The target is the phosphocarrier protein HPr from Planctomycetaceae.

Target sequence: MQESVCRQNVTVKMKQGLHLRPISEIVRISRNYACDFKISNGSRSGNAKEIYDLLELKAMPETELVLEANGDDANKLIEEIVSFFESGYKKFEETIDPSD

Starting nanobody, numbered sequentially along the chain: QVQLVESGGGLVQAGGSLRLSCGASGTSTDDLLIGWYRQASGKQRELVASILFDDVTEYADSVKGRFTISRDNAKNTVYLQMNSLKPEDTAVYYCKAIQDEGYWYLAYWGQGTQVTVSS

In silico complex, binder last:
Amino acid sequence: MQESVCRQNVTVKMKQGLHLRPISEIVRISRNYACDFKISNGSRSGNAKEIYDLLELKAMPETELVLEANGDDANKLIEEIVSFFESGYKKFEETIDPSD
Amino acid sequence: QVQLVESGGGLVQAGGSLRLSCGASGTSTDDLLIGWYRQASGKQRELVASILFDDVTEYADSVKGRFTISRDNAKNTVYLQMNSLKPEDTAVYYCKAIQDEGYWYLAYWGQGTQVTVSS
């Protein structure tokens, strides 16, 4: 891993997969940073600053995604996105997930 | 059951303005991701603008600085304000919505509204 590129894996913990609400928050976070940011689901990849690119990942629950950011702010962006996938998403899922 | 009703298209001279509206029914617009696409004759449909729940927006490079997308949740409507229109903006404009309630990957399209910009 080169210092100018930050790569991290995250798991989709949302019970409905990577759906609209978490995607919109990811895009909001991503647009605060100038660096390039790509998220991949296997052979599908997309610009994480683009809502529709992330929808096209079609990431189901428990899918492992690869985060790749390149630029001066890349480590800060990745840390914030990882924090979102670990805990921040729960705020959005509680109103949609009837199983809890 | 989400339905999208587009309006506001028409014929306008270059340099003019139009405002497109996309009214949603069947759910609230704050439960929808809404974007505008356009399709010129013989071309593929392209994204023009989209709006996130908290008014964070995205624009195609060709329309930046000229077009503004906005949302009025009280009217359940998303607008595309198109200023400084150019002949190359001529297209059928479509509203696309992605529903977040239970089917986050389902997409709905409007029927389209024609925008014609004369030189």
């Amino acid at each position: 891993m080169q210092e100018s590129v930050c790569r991290q894996n995250v798991t989709v913990k949302m019970k409905q997969g990577l759906h609209l609400r978490p995607i919109s928050e990811i895009v909001r976070i991503s647009r605060n940073y100038a660096c390039d940011f790509k998220i991949s689901n296997g052979s599908r990849s997309g610009n994480a600053k683009e809502i529709y690119d992330l929808l096209e990942l079609k990431a189901m629950p428990e899918t492992e995604l690869v985060l790749e950011a390149n630029g001066d702010d890349a480590n800060k962006l990745i840390e914030e996105i990882v924090s979102f996938f670990e805990s921040g998403y729960k705020k959005f899922e509680e109103t949609i997930d009837p199983s809890d | 059951q989400v339905q999208l009703v587009e309006s506001g298209g028409g014929l306008v001279q270059a340099g003019g303005s139009l405002r497109l509206s996309c009214g949603a029914s069947g759910t609230s617009t704050d439960d929808l991701l809404i974007g505008w696409y356009r399709q010129a004759s013989g071309k593929q449909r392209e994204l023009v603008a989209s709006i996130l729940f908290d008014d964070v927006t995205e624009y195609a490079d060709s329309v930046k600085g000229r077009f503004t997308i906005s949302r009025d949740n009280a009217k359940n409507t998303v607008y595309l304000q198109m200023n400084s229109l150019k002949p190359e903006d001529t297209a059928v404009y479509y509203c696309k919505a992605i529903q977040d309630e239970g089917y986050w990957y389902l997409a709905y399209w409007g029927q389209g509204t024609q925008v014609t910009v004369s030189s």

Every structure and every effect on binding described here is computed, a judgment drawn from modelling the interface rather than from measurement.

Step 1. The binder's Glu58, in CDR2, forms a salt bridge with the target's Arg31 but lies near the like-charged Glu50. Framework Lys96, at the base of CDR3, grazes the target's Tyr52. What does Glu58→Lys + Lys96→Trp do?

Prediction: The pair is neutral, and the starting design remains the running best. Lys58 pairs with Glu50 and Trp96 rests against Tyr52, but the bridges from binder Glu58 to Arg31 and binder Asp54 to Arg28 disappear. Gains and losses may cancel.

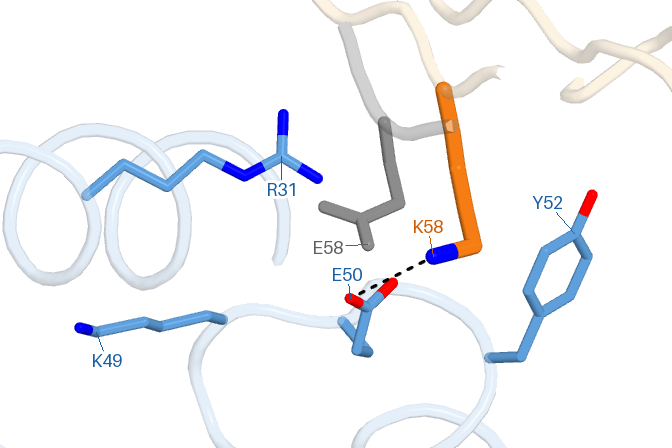
Glu58→Lys near the target's Arg31, Glu50 and Tyr52, with the old side chain gray, the new one orange and target residues blue. Only one of the repeated predictions is pictured each time, with dashes for its possible hydrogen bonds; some don't hold up in repeat predictions, and the text doesn't count them.

Step 2. In CDR2, Phe53 lies against the target's helical Leu20, Arg21 and Ser24. In CDR3, Asp100 hydrogen-bonds to the target's His19 and the backbone of Leu20 and Arg21. How does Phe53→Gly + Asp100→Tyr fare?

Prediction: The modelled interaction hardly changes, and neither mutation is kept. Gly53 has no lasting contact, while Tyr100 touches His19 and Leu20 and bonds to the target's Gln16 backbone. The added ring may compensate for the one removed.

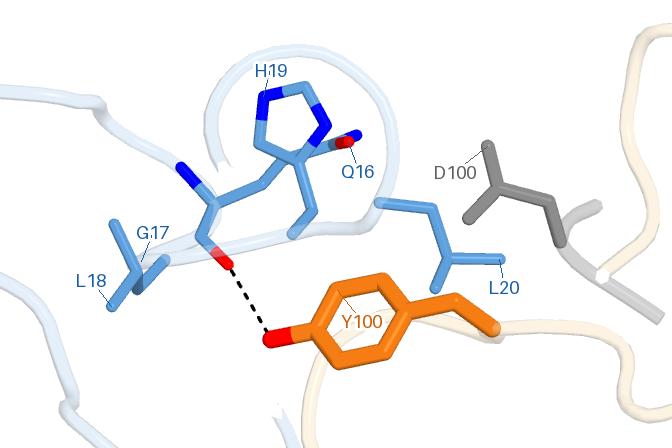
Asp100→Tyr beside target Gln16, His19 and Leu20, with the old binder laid onto the new pose.

Step 3. Leu33, in CDR1, nestles against the target's Leu20, Ile51 and Tyr52. What follows from Leu33→Asp?

Prediction: The modelled interaction gets weaker, and Leu33 stays. The variant has no reliable placement on the target. A carboxylate probably suits this hydrophobic patch poorly, since it would shed water without gaining a charged partner.

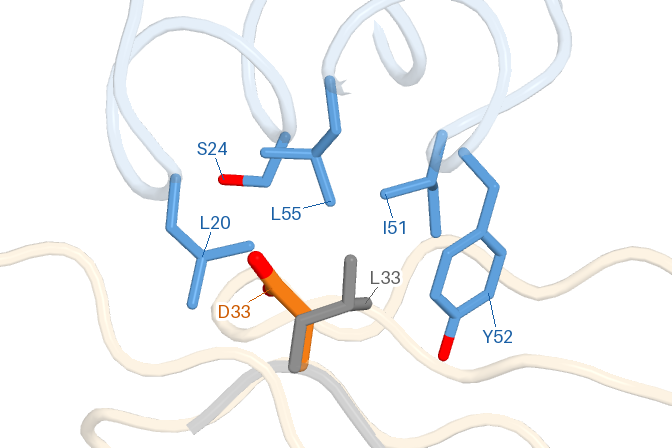
Leu33→Asp laid onto the earlier pose, near target Leu20, Ile51 and Tyr52.

Step 4. Asp30, in CDR1, makes a backbone hydrogen bond to the target's Arg21, and Leu52, in CDR2, touches the target's Ser24 and Ile51. What about Asp30→Asn + Leu52→Asp?

Prediction: This combination is deleterious and is dropped. No dependable pose emerges. Asparagine can keep a backbone bond, so a charge beside Ile51 is the likelier problem, though neither mutation is tested alone.

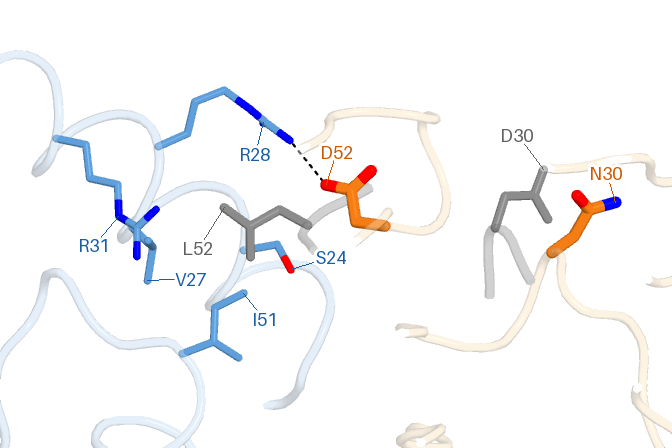
Asp30→Asn + Leu52→Asp, shown with target Ser24, Arg28 and Ile51.

Step 5. The binder's Leu33 and Phe53 both touch the target's Leu20, with Leu33 also reaching Ile51 and Tyr52, and Phe53 reaching Arg21 and Ser24. What is the effect of Leu33→Thr + Phe53→Ile?

Prediction: Modelled binding weakens, so the starting design stands. Again the complex cannot be placed with confidence. Two smaller, β-branched side chains may cover Leu20 poorly, and the loss of Leu33 is common to this result and step 3.

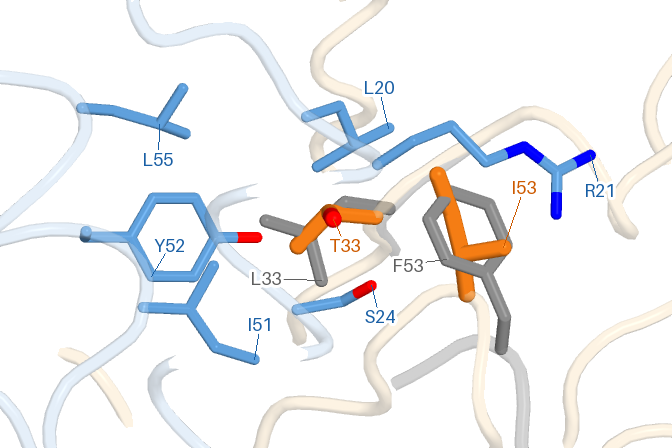
Leu33→Thr + Phe53→Ile laid onto the earlier pose, near target Leu20, Arg21, Ser24 and Tyr52.

Step 6. Ile98, in CDR3, leans on the target's Tyr52. How does the interface respond to Ile98→Thr?

Prediction: The mutation is neutral and is not adopted. Thr98 only skims the target's Leu20, Tyr52 and Leu55. Elsewhere, binder Asp54 and Glu58 gain hydrogen bonds, while Glu58 loses its bridge to Arg31. The isoleucine's packing appears dispensable.

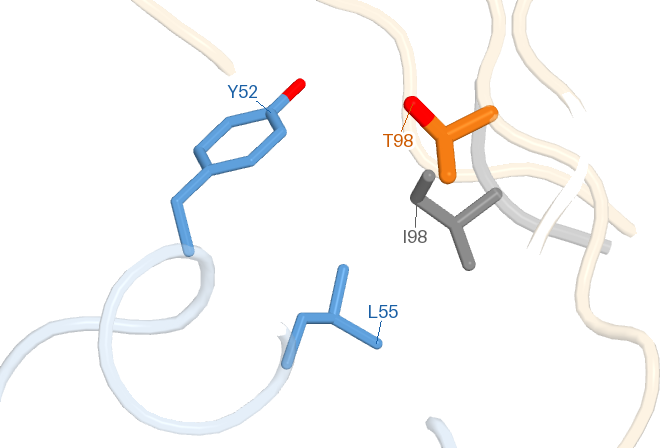
Ile98→Thr beside target Tyr52 and Leu55.

Step 7. Ile34, in CDR1, has no persistent contact with the target. What does Ile34→Trp bring?

Prediction: The modelled interaction is about the same, and Ile34 stays. Trp34 merely brushes the target's Tyr52, so its extra bulk probably buries little target surface.

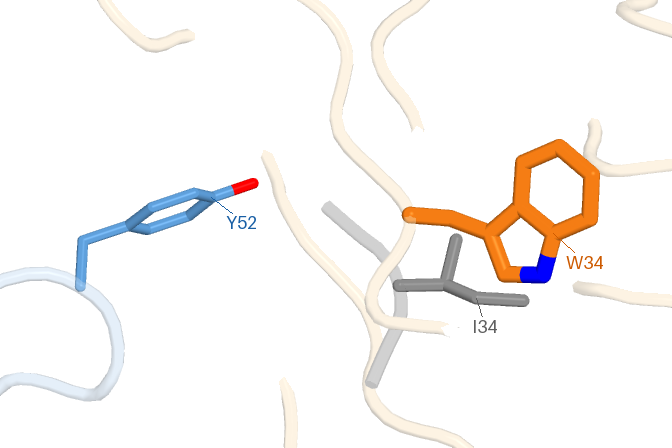
Ile34→Trp with target Tyr52.

Step 8. The binder's Ile98 still rests on the target's Tyr52. What happens with the long, charged side chain of Ile98→Arg?

Prediction: There is no clear effect, and the running best is unchanged. Arg98 lies against the target's Leu55, and binder Tyr103 picks up the target's Ala59. Arginine's aliphatic stem may simply exchange one modest contact for another.

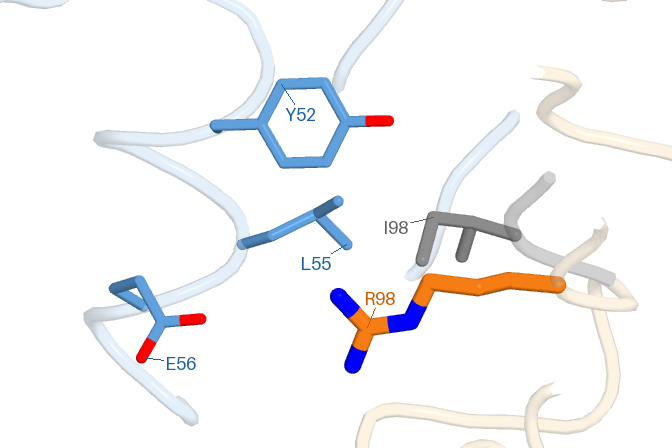
Ile98→Arg near target Tyr52, Leu55 and Glu56.

Step 9. Tyr105, in CDR3, makes no steady contact with the target. What comes of removing its hydroxyl with Tyr105→Phe?

Prediction: The modelled interaction gets much stronger, and this variant becomes the running best. Phe105 settles against the target's His19, Leu20 and Leu55. A plain ring can probably enter this largely nonpolar site without the cost of burying a hydroxyl. The gain comes despite the loss of the Glu58 bridge to target Arg31 and the Asp100 hydrogen bond to His19.

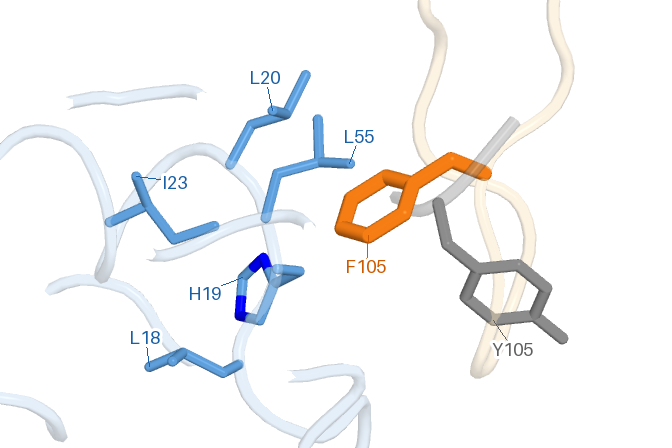
Tyr105→Phe among target His19, Leu20, Ile23 and Leu55.

Step 10. In the running best, Phe53 touches the target's Leu20 and Arg21. Binder Glu58 sits against the target's like-charged Glu50 and bonds to the Ile51 backbone. How does Phe53→Tyr + Glu58→Thr compare?

Prediction: The pair is strongly deleterious and is discarded. Tyr53 retains the ring's contacts and bonds to the Arg21 backbone, Thr58 bonds to the target's Arg31, and several binder residues regain the target's Tyr52. These contacts do not explain the decline.

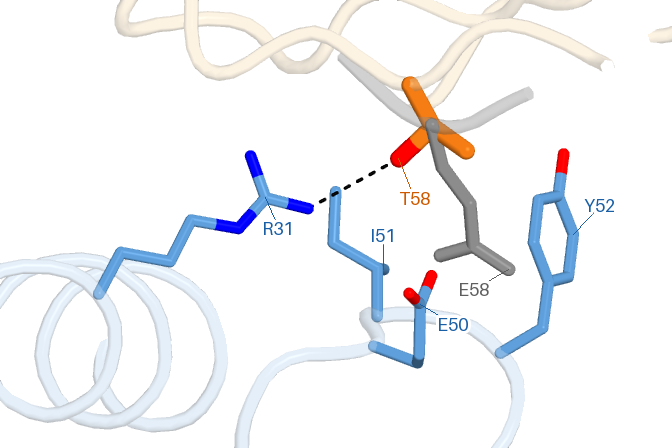
Glu58→Thr near target Arg31, Glu50, Ile51 and Tyr52.

Step 11. Binder Glu58 remains next to the target's Glu50 and Ile51, while Tyr103, in CDR3, covers the target's loop residues Gln16, Met60 and Pro61. What does Glu58→Met + Tyr103→Leu do?

Prediction: The combination is beneficial, and both mutations join the running best. Leu103 keeps the same loop partners. Met58 lies against the target's Tyr52, which binder Leu33, Leu47 and Ser50 now also touch. Relief of charge repulsion and fuller packing around Tyr52 may help, although step 10 offered much the same, and the credit cannot be divided between the mutations.

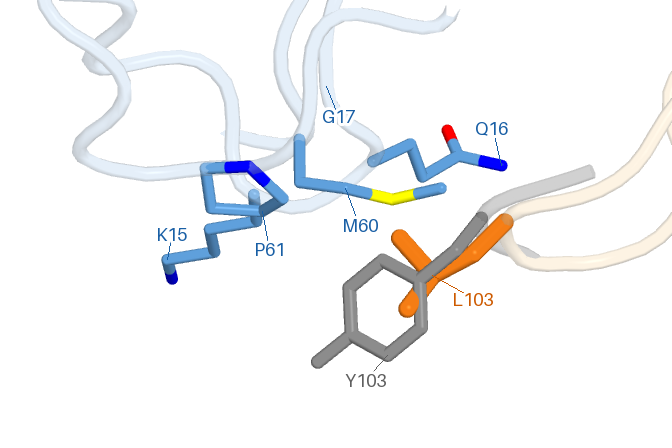
Tyr103→Leu against target Gln16, Met60 and Pro61.

Step 12. Ser50, in CDR2, touches the target's Tyr52, and binder Leu103 meets the target's Gln16, Met60 and Pro61. What results from Ser50→Glu + Leu103→Phe?

Prediction: Modelled binding gets much weaker, and both are set aside. The pose shifts, Glu50 of the binder just grazes the target's Ile51, and Phe103 loses Pro61. Binder Leu33 and Leu47 also leave Tyr52. A larger, charged residue may disrupt the cluster around that ring, though Phe103 could contribute.

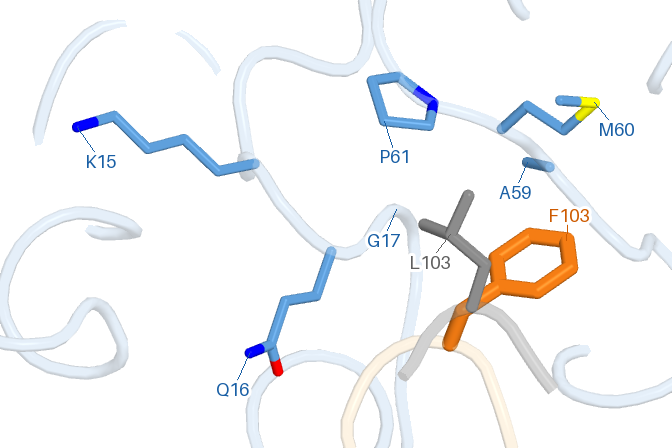
Leu103→Phe near target Gln16, Met60 and Pro61.

Step 13. Val56, in CDR2, contacts the target's Ser24, Val27 and Ile51. What does the extra carbon of Val56→Leu change?

Prediction: The mutation is neutral, so Val56 remains. Leu56 keeps those partners and reaches the target's Arg28, but binder Leu52 loses Ile51. Packing may be redistributed more than increased.

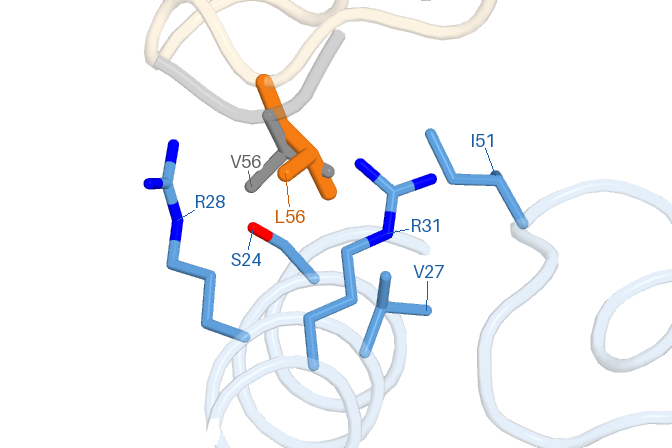
Val56→Leu beside target Ser24, Val27, Arg28 and Ile51.

Step 14. Asp54, in CDR2, now has no regular target partner, while binder Val56 touches the target's Ser24, Val27 and Ile51. How does Asp54→Glu + Val56→Leu fare?

Prediction: The modelled interaction gets stronger, and both are carried forward. Leu56 again adds Arg28, while Glu54 makes only glancing contact with the target's Arg21. Since Leu56 alone was neutral, Glu54 seems to matter, by itself or in combination. A longer acid might suit this arginine-rich helix, but the contacts offer little explanation.

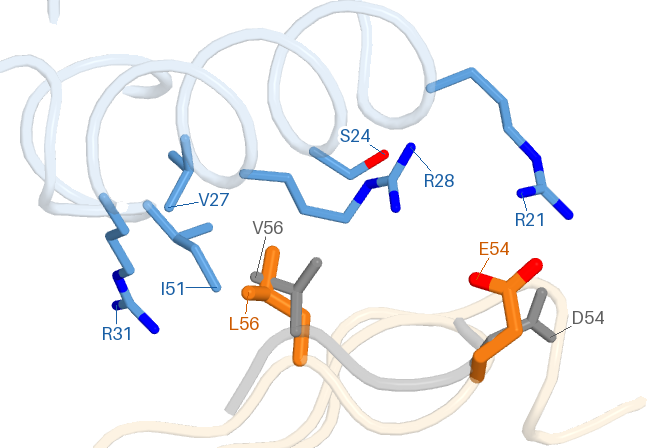
Asp54→Glu + Val56→Leu along target Arg21, Ser24, Val27 and Arg28.

Step 15. Binder Phe53 lies on the target's Leu20, Arg21 and Ser24, and Thr57, also in CDR2, bonds through its backbone to the target's Arg31. What about Phe53→Lys + Thr57→Asp?

Prediction: The pair is markedly deleterious and goes no further. Asp57 preserves the backbone bond, but Lys53 only brushes the target's Arg28, and binder Leu52 and Phe105 lose Leu20. A positive charge among the target's arginines is a plausible cause, though it is not isolated.

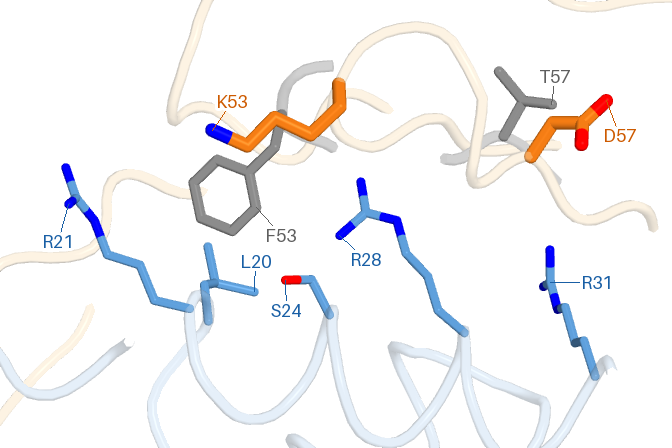
Phe53→Lys + Thr57→Asp near target Leu20, Arg21, Arg28 and Arg31.

Step 16. Binder Phe53 retains its contacts with the target's Leu20, Arg21 and Ser24, while Asp100 touches the target's His19 and bonds to the Leu20 backbone. What follows from Phe53→Tyr + Asp100→Trp?

Prediction: The modelled interaction weakens, leaving the running best in place. Tyr53 loses Leu20. Trp100 spreads over the target's Leu18, His19, Leu20 and Leu55, while binder Phe105 loses His19 and Leu20, suggesting that the two rings compete for space. Tyr53 may share the blame, having also appeared in step 10.

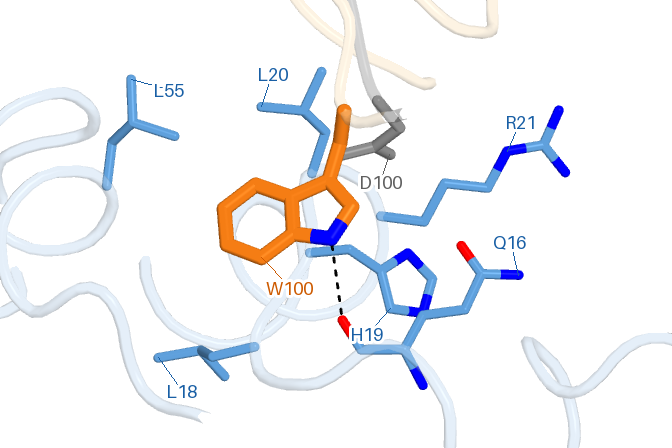
Asp100→Trp among target Gln16, Leu18, His19, Leu20 and Leu55.

Step 17. Binder Ile98 now touches both Tyr52 and Leu55 of the target. What does Ile98→Thr do in this setting?

Prediction: It is once again neutral, and Ile98 is retained. Thr98 makes only faint contact with the target's Leu20 and Leu55, supporting the inference that this position bears little of the interaction.

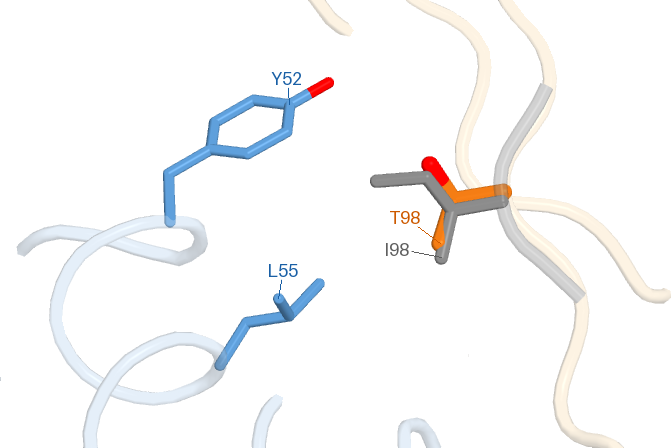
Ile98→Thr next to target Tyr52 and Leu55.

Step 18. Binder Met58 rests on the target's Tyr52, and Phe105 meets the target's His19, Leu20 and Leu55. What is the effect of Met58→Lys + Phe105→Trp?

Prediction: The modelled interaction gets far weaker, and neither is kept. Lys58 trades Tyr52 for a salt bridge with the target's Glu50. Trp105 keeps Leu55 and touches the target's Glu56, but leaves His19 and Leu20. The indole may be too large for the phenylalanine's site, although both mutations give up packing.

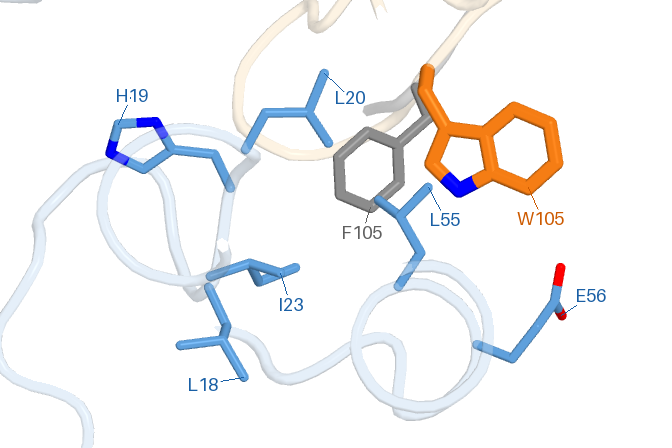
Phe105→Trp near target His19, Leu20, Leu55 and Glu56.

The best design overall comes from step 14 and carries Asp54→Glu + Val56→Leu + Glu58→Met + Tyr103→Leu + Tyr105→Phe. Its predicted binding is far stronger than that of the starting design, with moderate confidence in the modelled interface.

Final sequence: QVQLVESGGGLVQAGGSLRLSCGASGTSTDDLLIGWYRQASGKQRELVASILFEDLTMYADSVKGRFTISRDNAKNTVYLQMNSLKPEDTAVYYCKAIQDEGLWFLAYWGQGTQVTVSS

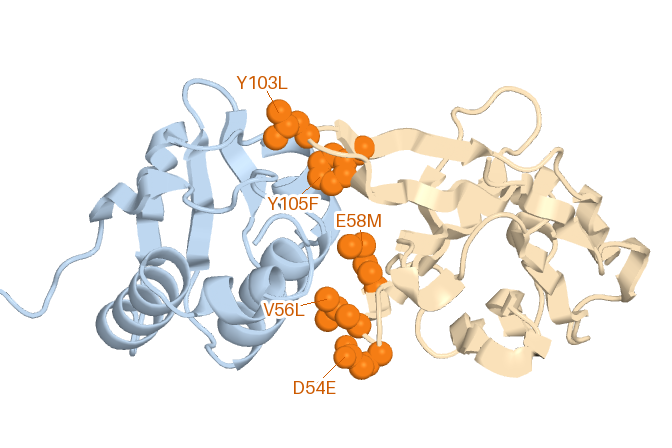
The whole final complex, with the target pale blue, the binder pale orange and side chains that differ from the start as orange spheres.

For this target, the predictions favor close nonpolar coverage of Leu20, Ile51, Tyr52 and Leu55. The clearest preference is phenylalanine at binder position 105, against the target's His19, Leu20 and Leu55. They also favor leucines at binder positions 33 and 52, with a small Ser50 and a nonpolar Met58 around the target's Tyr52. Binder Phe53, Glu54 and Leu56 accompany the target's Arg21 helix, while Leu103 covers its Gln16 and Met60 loops, though support for these comes from paired mutations. Position 98 tolerates varied chemistry.

The predictions argue against an acid at binder position 33 and, less certainly, acids at 50 or 52, lysine or tyrosine at 53, and tryptophan at 100 or 105. Extra salt bridges and hydrogen bonds bring no dependable predicted gain, especially when hydrophobic packing is lost along the way.